# Editing an antibody Fv against Pahsextavirus anthranilate phosphoribosyltransferase

An isoleucine stands at the head of a helix, just where a short loop joins it to the helix before. Those two helices and the loop form the site on our target, anthranilate phosphoribosyltransferase from Pahsextavirus (the sequence may be just one domain). All structures and binding effects here are computed, and none comes from a lab measurement.

Target sequence: MYTNEMLEQVLTAMLDSGSIHEDTCHALLATNTKMIPRIGKFVEQGTLSIKTANSIMAGLRQLRANR

Starting Fv: VH: EVQLVESGPSLVKPSQTLSLTCSVTGDSVTSRAWNWIRKFPGNKLEFMGYIDPDGDTYYKPSLKSRISITRDTSKNQYFLQLNSVTAEDTATYYCARSLSNSPDEIAPFDYWGQGTSVTVSS VL: DIQMTQTTSSLSASLGDGITISCRASQDIDNALNWYQQKPDGTVKLLIYYTLFLYSGVPSRFSGSGSGTDYSLTISNLEQEDIATYFCQQSYNRRLTFGGGTKLEIK

Here is the predicted structure of the unmutated complex.
Amino acid sequence: MYTNEMLEQVLTAMLDSGSIHEDTCHALLATNTKMIPRIGKFVEQGTLSIKTANSIMAGLRQLRANR
Amino acid sequence: EVQLVESGPSLVKPSQTLSLTCSVTGDSVTSRAWNWIRKFPGNKLEFMGYIDPDGDTYYKPSLKSRISITRDTSKNQYFLQLNSVTAEDTATYYCARSLSNSPDEIAPFDYWGQGTSVTVSS
Amino acid sequence: DIQMTQTTSSLSASLGDGITISCRASQDIDNALNWYQQKPDGTVKLLIYYTLFLYSGVPSRFSGSGSGTDYSLTISNLEQEDIATYFCQQSYNRRLTFGGGTKLEIK
Repeated sequence: MYTNEMLEQVLTAMLDSGSIHEDTCHALLATNTKMIPRIGKFVEQGTLSIKTANSIMAGLRQLRANR
Repeated sequence: EVQLVESGPSLVKPSQTLSLTCSVTGDSVTSRAWNWIRKFPGNKLEFMGYIDPDGDTYYKPSLKSRISITRDTSKNQYFLQLNSVTAEDTATYYCARSLSNSPDEIAPFDYWGQGTSVTVSS
Repeated sequence: DIQMTQTTSSLSASLGDGITISCRASQDIDNALNWYQQKPDGTVKLLIYYTLFLYSGVPSRFSGSGSGTDYSLTISNLEQEDIATYFCQQSYNRRLTFGGGTKLEIK
């Protein structure tokens, strides 16, 4: 299961490296839906690229694996 | 809702040009990349090419000498022309929209037409 | 070109079962792997894109997994409407290629 706490960790690292906009991070964290469908919906709306969505998921998988 | 409908002849003679139209409703032909795919007898799918939001085209290299993809923004349609057809071009032809609205991003196809069957025969 | 292989051309399963369809790429495609459903009436729908993302409106009993060269589509709790042929497709490069398809039948 992916949590907003995990998402925030991933997004913070991506903000620090400049690979995502702050407004997109806020919108992703404010959404109260399941993680994978949430990220996919942002791609479908054009507010995330597929590349950025894949990077978010890679980070989430790494955090889950470290637990 | 986005809908795509293929139209054109169902029978084309060898050496002629196959011309197909994709009519799009629910979205603009300038909003995404718009694709042509075909399915051969035996269920093999082949990506043929696309026209992107800027009007630039990409063609599968093996088809590049024979293929043209164009659009008419006033009619919200895009087109396939395939020159010098042979029996090997017999297939069901699909138009499809790319998921991404960025011309630089390679994306899967989120809306497909119903397909139009084309036979190339004497 | 990147070859996409679905070694199982046909599967048979019972209603309510789970099944997994495999797809292998001839090189690493960095999760750029998509799944389509083609119903017997010919309609094609995107199910899963970029290995994991469920397209809007697709039931949650569909899921994807994999990495590198090896990818899978899993369908749990099979329903009659799942009778279809399933195609994988890579979008790693512009020369997009499809797997040969896996036909699902309900016995």

Numbering runs sequentially along each chain, without an antibody scheme. At the start, heavy-chain CDR-H3 reaches target Val43, Glu44 and Ser49 through Lys51, including that isoleucine, Ile50. Light-chain CDR-L2 and neighbouring framework residue Tyr49 lie across the helices. Each candidate is made from, and compared with, the best design so far, which I call the baseline.

## Candidate 1: heavy-chain I106V

Heavy-chain Ile106, in CDR-H3, only grazes target Ile50, and I106V shortens it. With this edit, the predicted association with the target seems to hold. Valine makes no lasting contact, so the missing methyl group probably contributes little. The baseline keeps isoleucine.

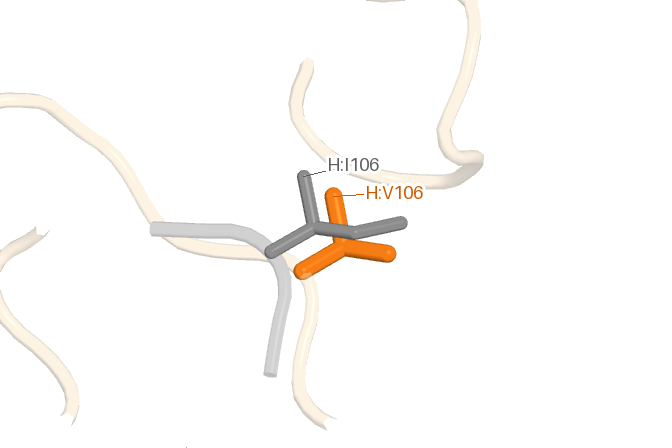
Heavy-chain I106V, with the old side chain gray and the new one orange; target residues, blue in these close-ups, are too distant to appear here. In every panel, a dashed line is a polar contact in that particular model; the text goes by what most predictions agree on, which may be fewer bonds.

## Candidate 2: heavy-chain N101R, light-chain L52V

Heavy-chain Asn101 in CDR-H3 skims target Gly46, while light-chain Leu52 in CDR-L2 skims target Ile36, Met57 and Arg61. In this binder, N101R with L52V is predicted to boost binding, and both edits join the baseline.

Arg101 hydrogen-bonds to the backbone of target Glu44 and Gln45, and Val52 nestles against Ile36. Light-chain Tyr50 gains a hydrogen bond to target Asn54 and light-chain Phe53 settles onto Gly40, though heavy-chain Leu99 eases off Glu44. Either edit could be responsible.

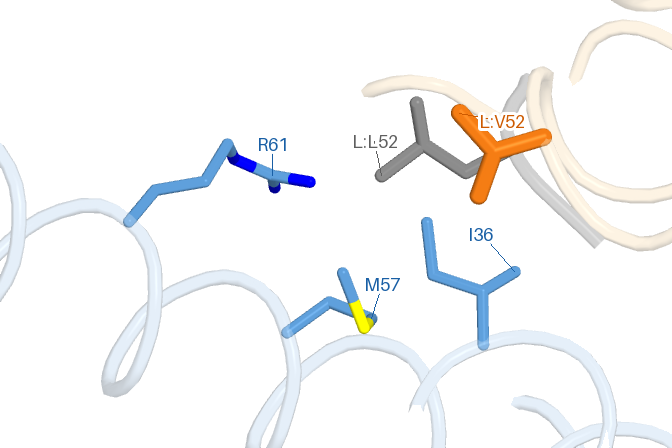
Light-chain L52V beside target Ile36, Met57 and Arg61.

## Candidate 3: light-chain Y55F

Light-chain Tyr55 in CDR-L2 rests against target Glu44, and Y55F removes its hydroxyl. The variant is predicted to bind about as well. Phenylalanine keeps the same contact, suggesting that the ring does the work. The baseline is unchanged.

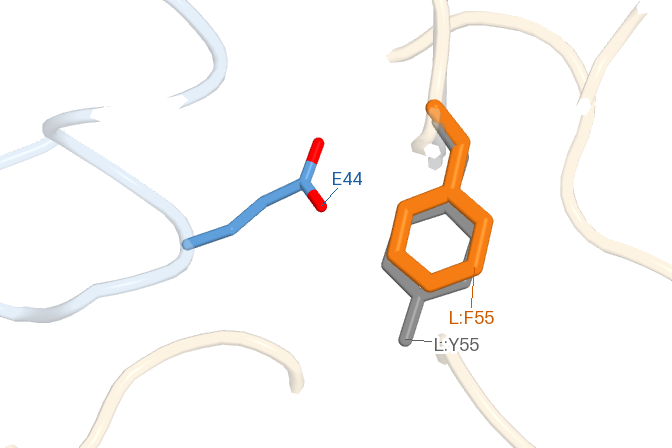
Light-chain Y55F beside target Glu44.

## Candidate 4: heavy-chain R101L

Heavy-chain Arg101 hydrogen-bonds to the backbone of target Glu44 and Gln45. R101L, compared with the baseline, is predicted to preserve affinity. Leucine gives up those bonds and leans on target Gly46, so packing can apparently substitute for polar contacts here. Arginine stays.

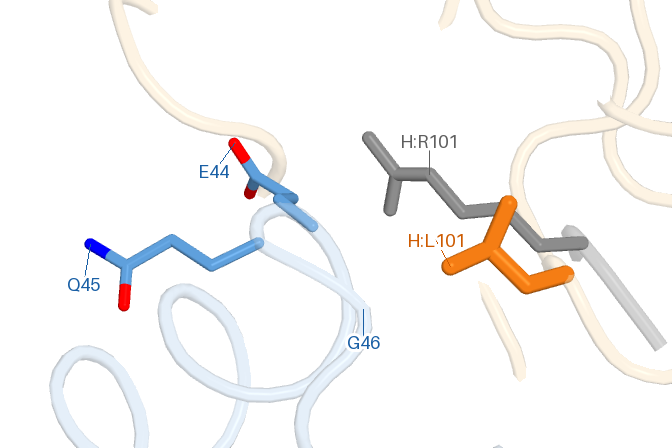
Heavy-chain R101L with target Glu44, Gln45 and Gly46.

## Candidate 5: heavy-chain L99K and A107K, light-chain Y49W and S56Q

In CDR-H3, heavy-chain Leu99 brushes target Val43, Glu44 and Ile50, and Ala107 brushes Ile50. Light-chain Tyr49 lies on target Val43 and hydrogen-bonds to the Gly40 backbone, while the backbone of light-chain Ser56 bonds to Glu44.

The binder carrying all four edits shows a large loss of predicted affinity and is set aside. No reliable pose emerges. Lysines near hydrophobic Ile50 and the loss of the Tyr49 hydroxyl are plausible causes, but neither is isolated.

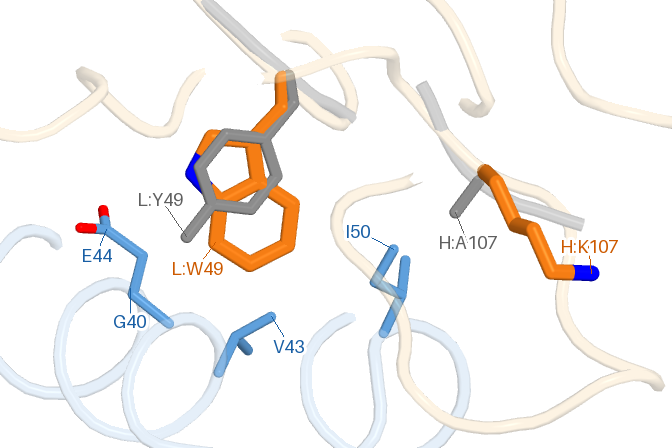
Light-chain Y49W and heavy-chain A107K overlaid on the baseline pose, with target Gly40, Val43, Glu44 and Ile50.

## Candidate 6: light-chain D30N and Y50E

Light-chain Asp30 in CDR-L1 is marginally in touch with target Asn54. Light-chain Tyr50 in CDR-L2 sits against Ile50 and Asn54, hydrogen-bonding to the latter. With D30N and Y50E, the modelled association seems to improve, and both carry forward.

Asn30 has no consistent contact, while Glu50 keeps the tyrosine's packing partners and hydrogen bond. A slimmer side chain may fit more easily, but the contacts alone don't explain the gain.

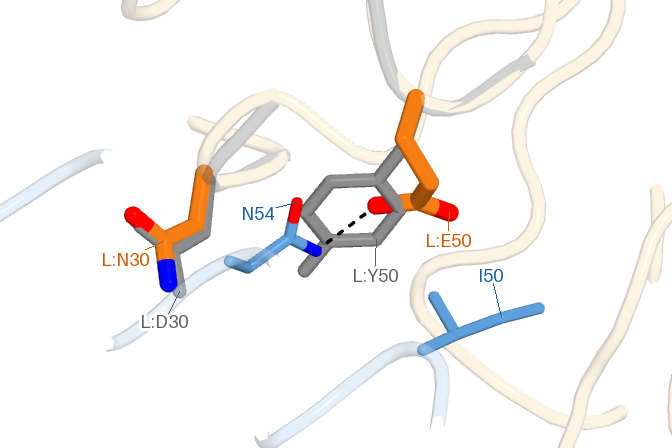
Light-chain Y50E and D30N near target Ile50 and Asn54.

## Candidate 7: light-chain S56E

Light-chain Ser56 in CDR-L2 hydrogen-bonds to target Glu44 through both backbone and side chain. In this binder, S56E is expected to boost binding, and it enters the baseline.

Glutamate keeps the backbone bond and forms a salt bridge with target Lys41, which may outweigh repulsion from nearby Glu44. Heavy-chain Leu99 and Ser100 also close in on target Glu44 and Ile50, respectively.

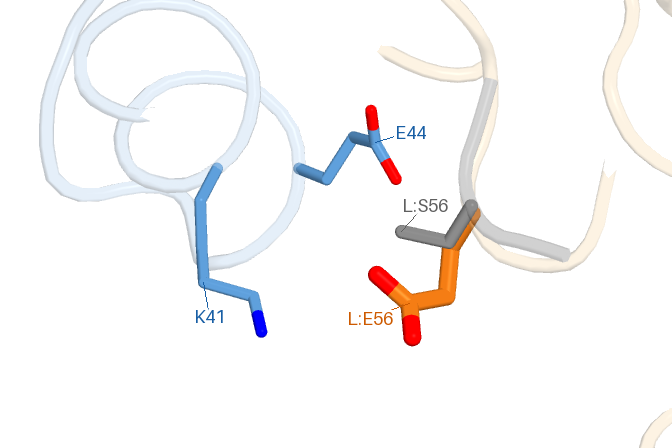
Light-chain S56E with target Lys41 and Glu44.

## Candidate 8: light-chain N30K and F53Y

Light-chain Asn30 just reaches target Asn54. Light-chain Phe53 in CDR-L2 covers a nonpolar patch formed by target Ile36, Ile39, Gly40, Ala53 and Met57. The N30K/F53Y variant is predicted to bind far worse and is dropped.

It can't be placed on the target with confidence. Burying a hydroxyl in that patch would likely be costly, though the new lysine may contribute.

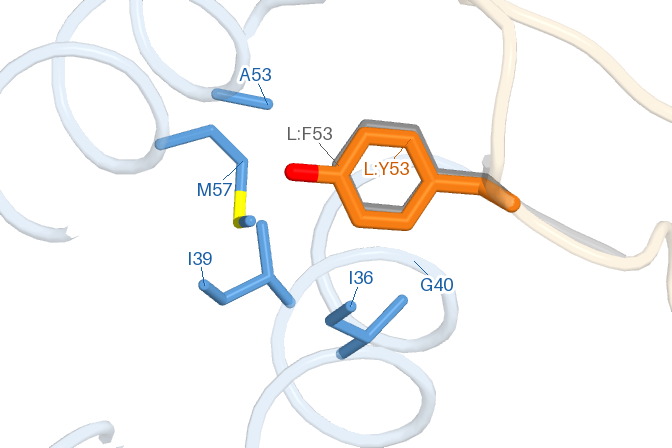
Light-chain F53Y overlaid on the baseline pose, with target Ile36, Ile39, Gly40, Ala53 and Met57.

## Candidate 9: light-chain E50Y and Y55F

Light-chain Glu50 now rests on target Ile50, and light-chain Tyr55 on Glu44. E50Y with Y55F is predicted to reduce affinity sharply, so the baseline stands.

Tyr50 contacts Ile50 and Asn54, and Phe55 stays on Glu44. Heavy-chain Arg101 gains packing on target Gly46, but heavy-chain Leu99 and Ser100 lose their hold on Glu44 and Ile50. Since Y55F alone looks neutral, the bulky ring at position 50 is the likelier cause.

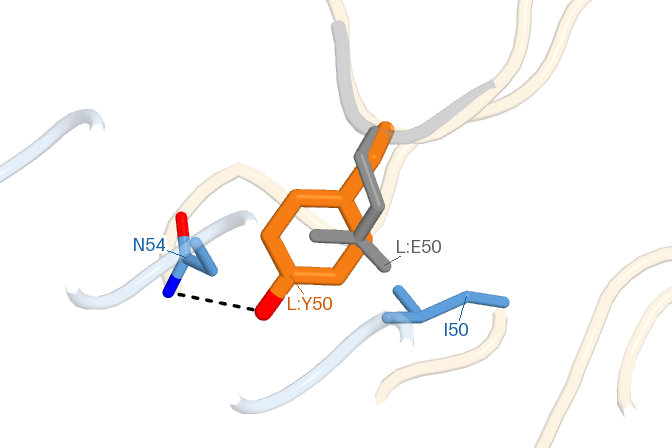
Light-chain E50Y beside target Ile50 and Asn54.

## Candidate 10: heavy-chain A107L, light-chain F53W

Heavy-chain Ala107 lies at the fringe of target Ile50, and light-chain Phe53 fills the patch between Ile36 and Met57. Against the baseline, the binder carrying A107L and F53W shows a steep loss of computed affinity and is discarded. Its pose is uncertain. Both edits add bulk, so crowding at either spot could be the reason.

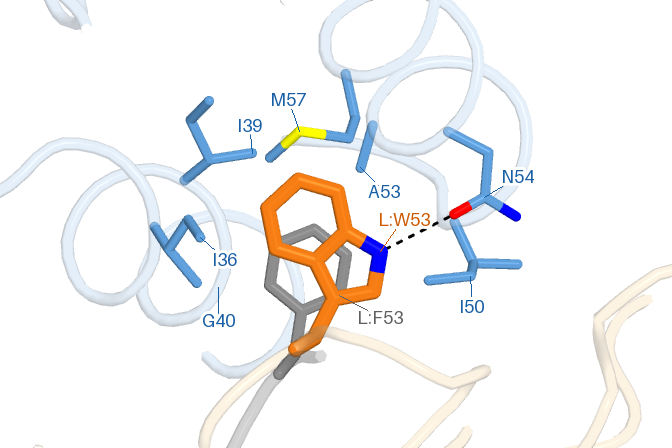
Light-chain F53W among target Ile36, Ile39, Gly40, Ile50, Ala53, Asn54 and Met57.

## Candidate 11: heavy-chain S102Y and E105A, light-chain E50S and Y55F

In CDR-H3, heavy-chain Ser102 grazes target Ser49, while Glu105 lies against Ser49 and Ile50 and hydrogen-bonds to the backbone of Ile50 and Lys51. Light-chain Glu50 and Tyr55 touch target Ile50 and Glu44, respectively. With these four edits, the predicted association seems to improve, giving a new baseline.

Tyr102 spreads over target Gly46, Leu48 and Ser49 and hydrogen-bonds to the Gly46 backbone. Ala105 gives up the glutamate's bonds but stays on Ile50. Light-chain Ser50 bonds to Asn54, and Phe55 remains on Glu44. Heavy-chain Asp104 now bonds to target Ser49 and rests on Lys51, and light-chain Asn31 meets Arg61. Better coverage of the loop may explain the gain, but no single edit can take the credit.

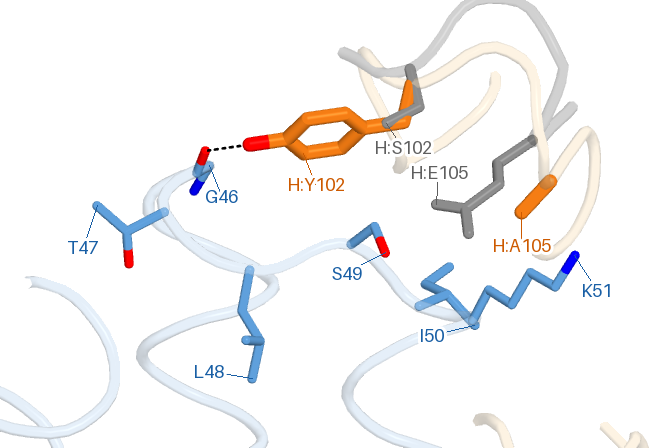
Heavy-chain E105A and S102Y along target Gly46 through Lys51.

## Candidate 12: heavy-chain L99R, S100Y, Y102S and D104E

Within CDR-H3, Leu99 contacts target Glu44, Ser100 contacts Ile50, Tyr102 covers the loop, and Asp104 engages Ser49 and Lys51. In this binder, the four edits together greatly reduce predicted binding, and none is kept. No dependable pose is found. Removing the ring from the loop while adding bulk beside Ile50 could disturb the fit, but the effects can't be separated.

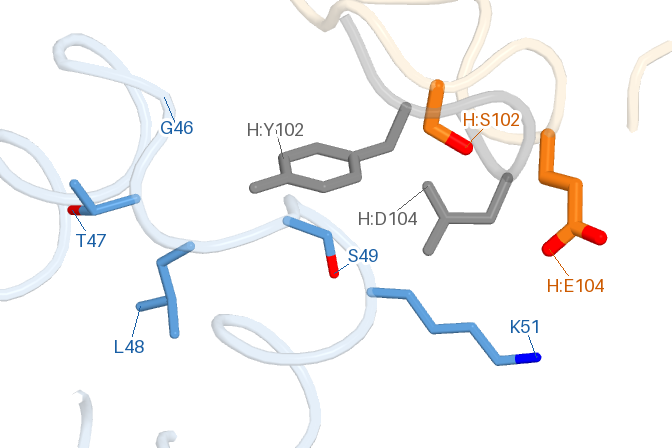
Heavy-chain D104E and Y102S overlaid on the baseline pose, with target Gly46, Thr47, Leu48, Ser49 and Lys51.

## Candidate 13: heavy-chain S100D

Heavy-chain Ser100 sits against target Ile50. The S100D variant is predicted to bind much worse, so serine stays. This edit alone leaves the model without a trustworthy pose. A carboxylate pressed against isoleucine would probably shed water without gaining a polar partner.

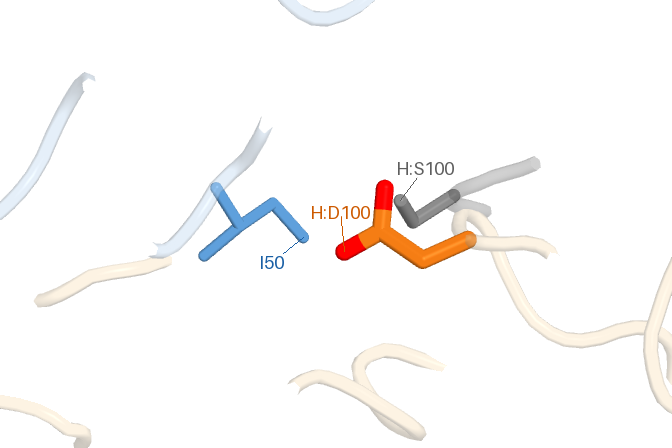
Heavy-chain S100D overlaid on the baseline pose, beside target Ile50.

## Candidate 14: light-chain V52I and F53N

Light-chain Val52 touches target Ile36, next to the patch under light-chain Phe53. V52I with F53N, compared with the baseline, is predicted to reduce affinity heavily and is not adopted. The binding mode is unresolved. Small, polar asparagine seems a poor cover for that patch, although V52I is never tested alone.

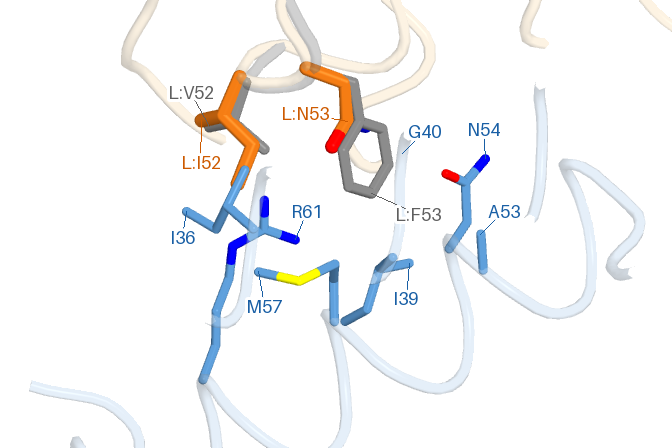
Light-chain F53N and V52I overlaid on the baseline pose, with target residues including Ile36, Ile39, Ala53 and Met57.

## Candidate 15: light-chain S50Y

Light-chain Ser50 hydrogen-bonds to target Asn54. The binder carrying S50Y shows a major loss of predicted affinity, and the baseline keeps serine.

Tyrosine lies against target Ile50 and Asn54 without that bond. Heavy-chain Ala105 loses Ile50, and light-chain Asn31 loses Arg61. As in candidate 9, the ring seems to make its own contacts at the expense of others, and here the edit is isolated.

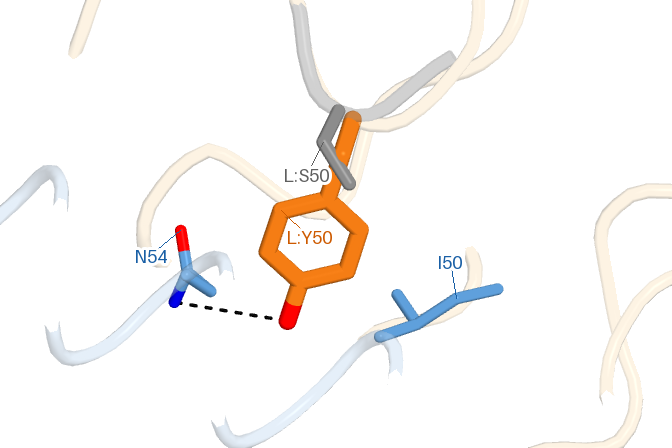
Light-chain S50Y beside target Ile50 and Asn54.

## Candidate 16: heavy-chain Y102W, light-chain F53L

Heavy-chain Tyr102 lies along the target loop, bonded to the Gly46 backbone, and light-chain Phe53 spans the nonpolar patch. With Y102W and F53L, the computed association seems to deteriorate badly, and neither is retained.

The pose shifts, Trp102 finds no stable contact, and Leu53 reaches only target Ile36 and Met57. Heavy-chain Ser100 and Ala105 come off Ile50, and Asp104 off Lys51. Shape appears to matter beyond hydrophobicity, at one position or both.

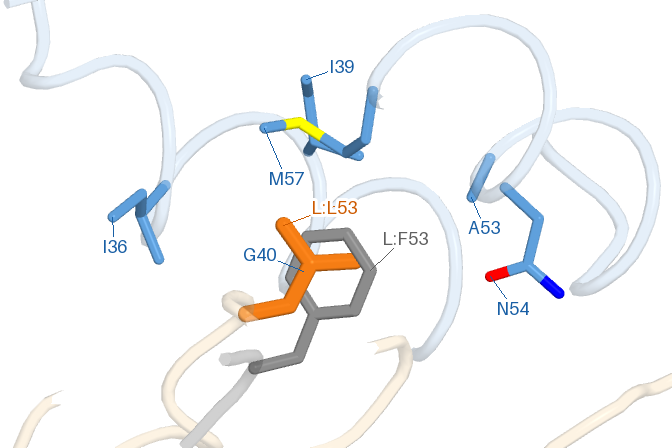
Light-chain F53L with target Ile36, Ile39, Gly40, Ala53, Asn54 and Met57.

## Candidate 17: heavy-chain S100Y and P108Y

Heavy-chain Ser100 rests on target Ile50, which Pro108, also in CDR-H3, only brushes. In this binder, S100Y with P108Y is predicted to reduce binding severely, so the baseline remains. There is no convincing pose to inspect. The rings may crowd Ile50, and losing proline could reshape CDR-H3.

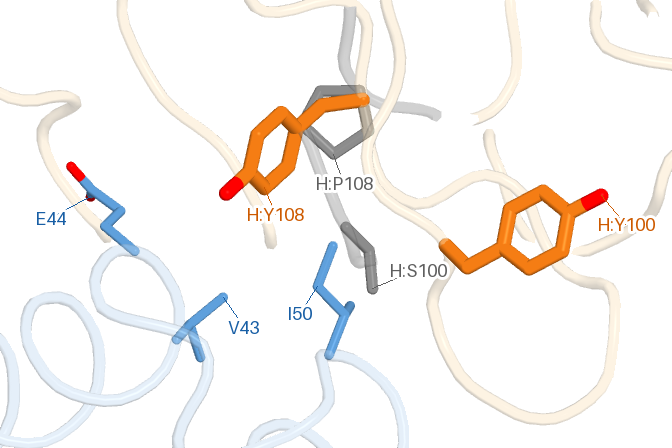
Heavy-chain S100Y and P108Y overlaid on the baseline pose, with target Val43, Glu44 and Ile50.

## The resulting design

Candidate 11 is the best overall, with a confidently modelled interface and far better predicted binding than the start. It carries heavy-chain N101R, S102Y and E105A, and light-chain D30N, Y50S, L52V, Y55F and S56E.

Final Fv: VH: EVQLVESGPSLVKPSQTLSLTCSVTGDSVTSRAWNWIRKFPGNKLEFMGYIDPDGDTYYKPSLKSRISITRDTSKNQYFLQLNSVTAEDTATYYCARSLSRYPDAIAPFDYWGQGTSVTVSS VL: DIQMTQTTSSLSASLGDGITISCRASQDINNALNWYQQKPDGTVKLLIYSTVFLFEGVPSRFSGSGSGTDYSLTISNLEQEDIATYFCQQSYNRRLTFGGGTKLEIK

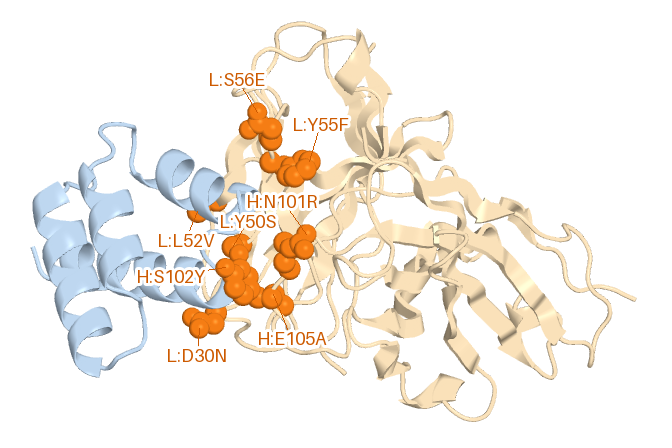
The final complex, with the target pale blue, the binder pale orange and side chains that differ from the start as orange spheres.

## What this target wants

The predictions favor phenylalanine at light-chain 53, on the patch of target Ile36, Ile39, Gly40, Ala53 and Met57, with Val52 alongside. Tyrosine, tryptophan, asparagine and leucine at 53 all fare much worse, though each comes with another edit.

Around target Ile50, they favor small residues: heavy-chain Ser100 and Ala105, plus light-chain Ser50 bonding to Asn54. On the target loop, the best design uses heavy-chain Tyr102 over Gly46, Leu48 and Ser49, with Asp104 bonding to Ser49.

Near target Glu44, the favored arrangement keeps heavy-chain Leu99, light-chain Tyr49 (bonded to Glu44 and the Gly40 backbone), and phenylalanine or tyrosine at light-chain 55. Glutamate is preferred to serine at light-chain 56, although its salt bridge to Lys41 is not evident in the final model. Heavy-chain 101 and 106 tolerate the swaps tried.

The clearest things to avoid, each predicted to be very costly alone, are aspartate at heavy-chain 100 and tyrosine at light-chain 50.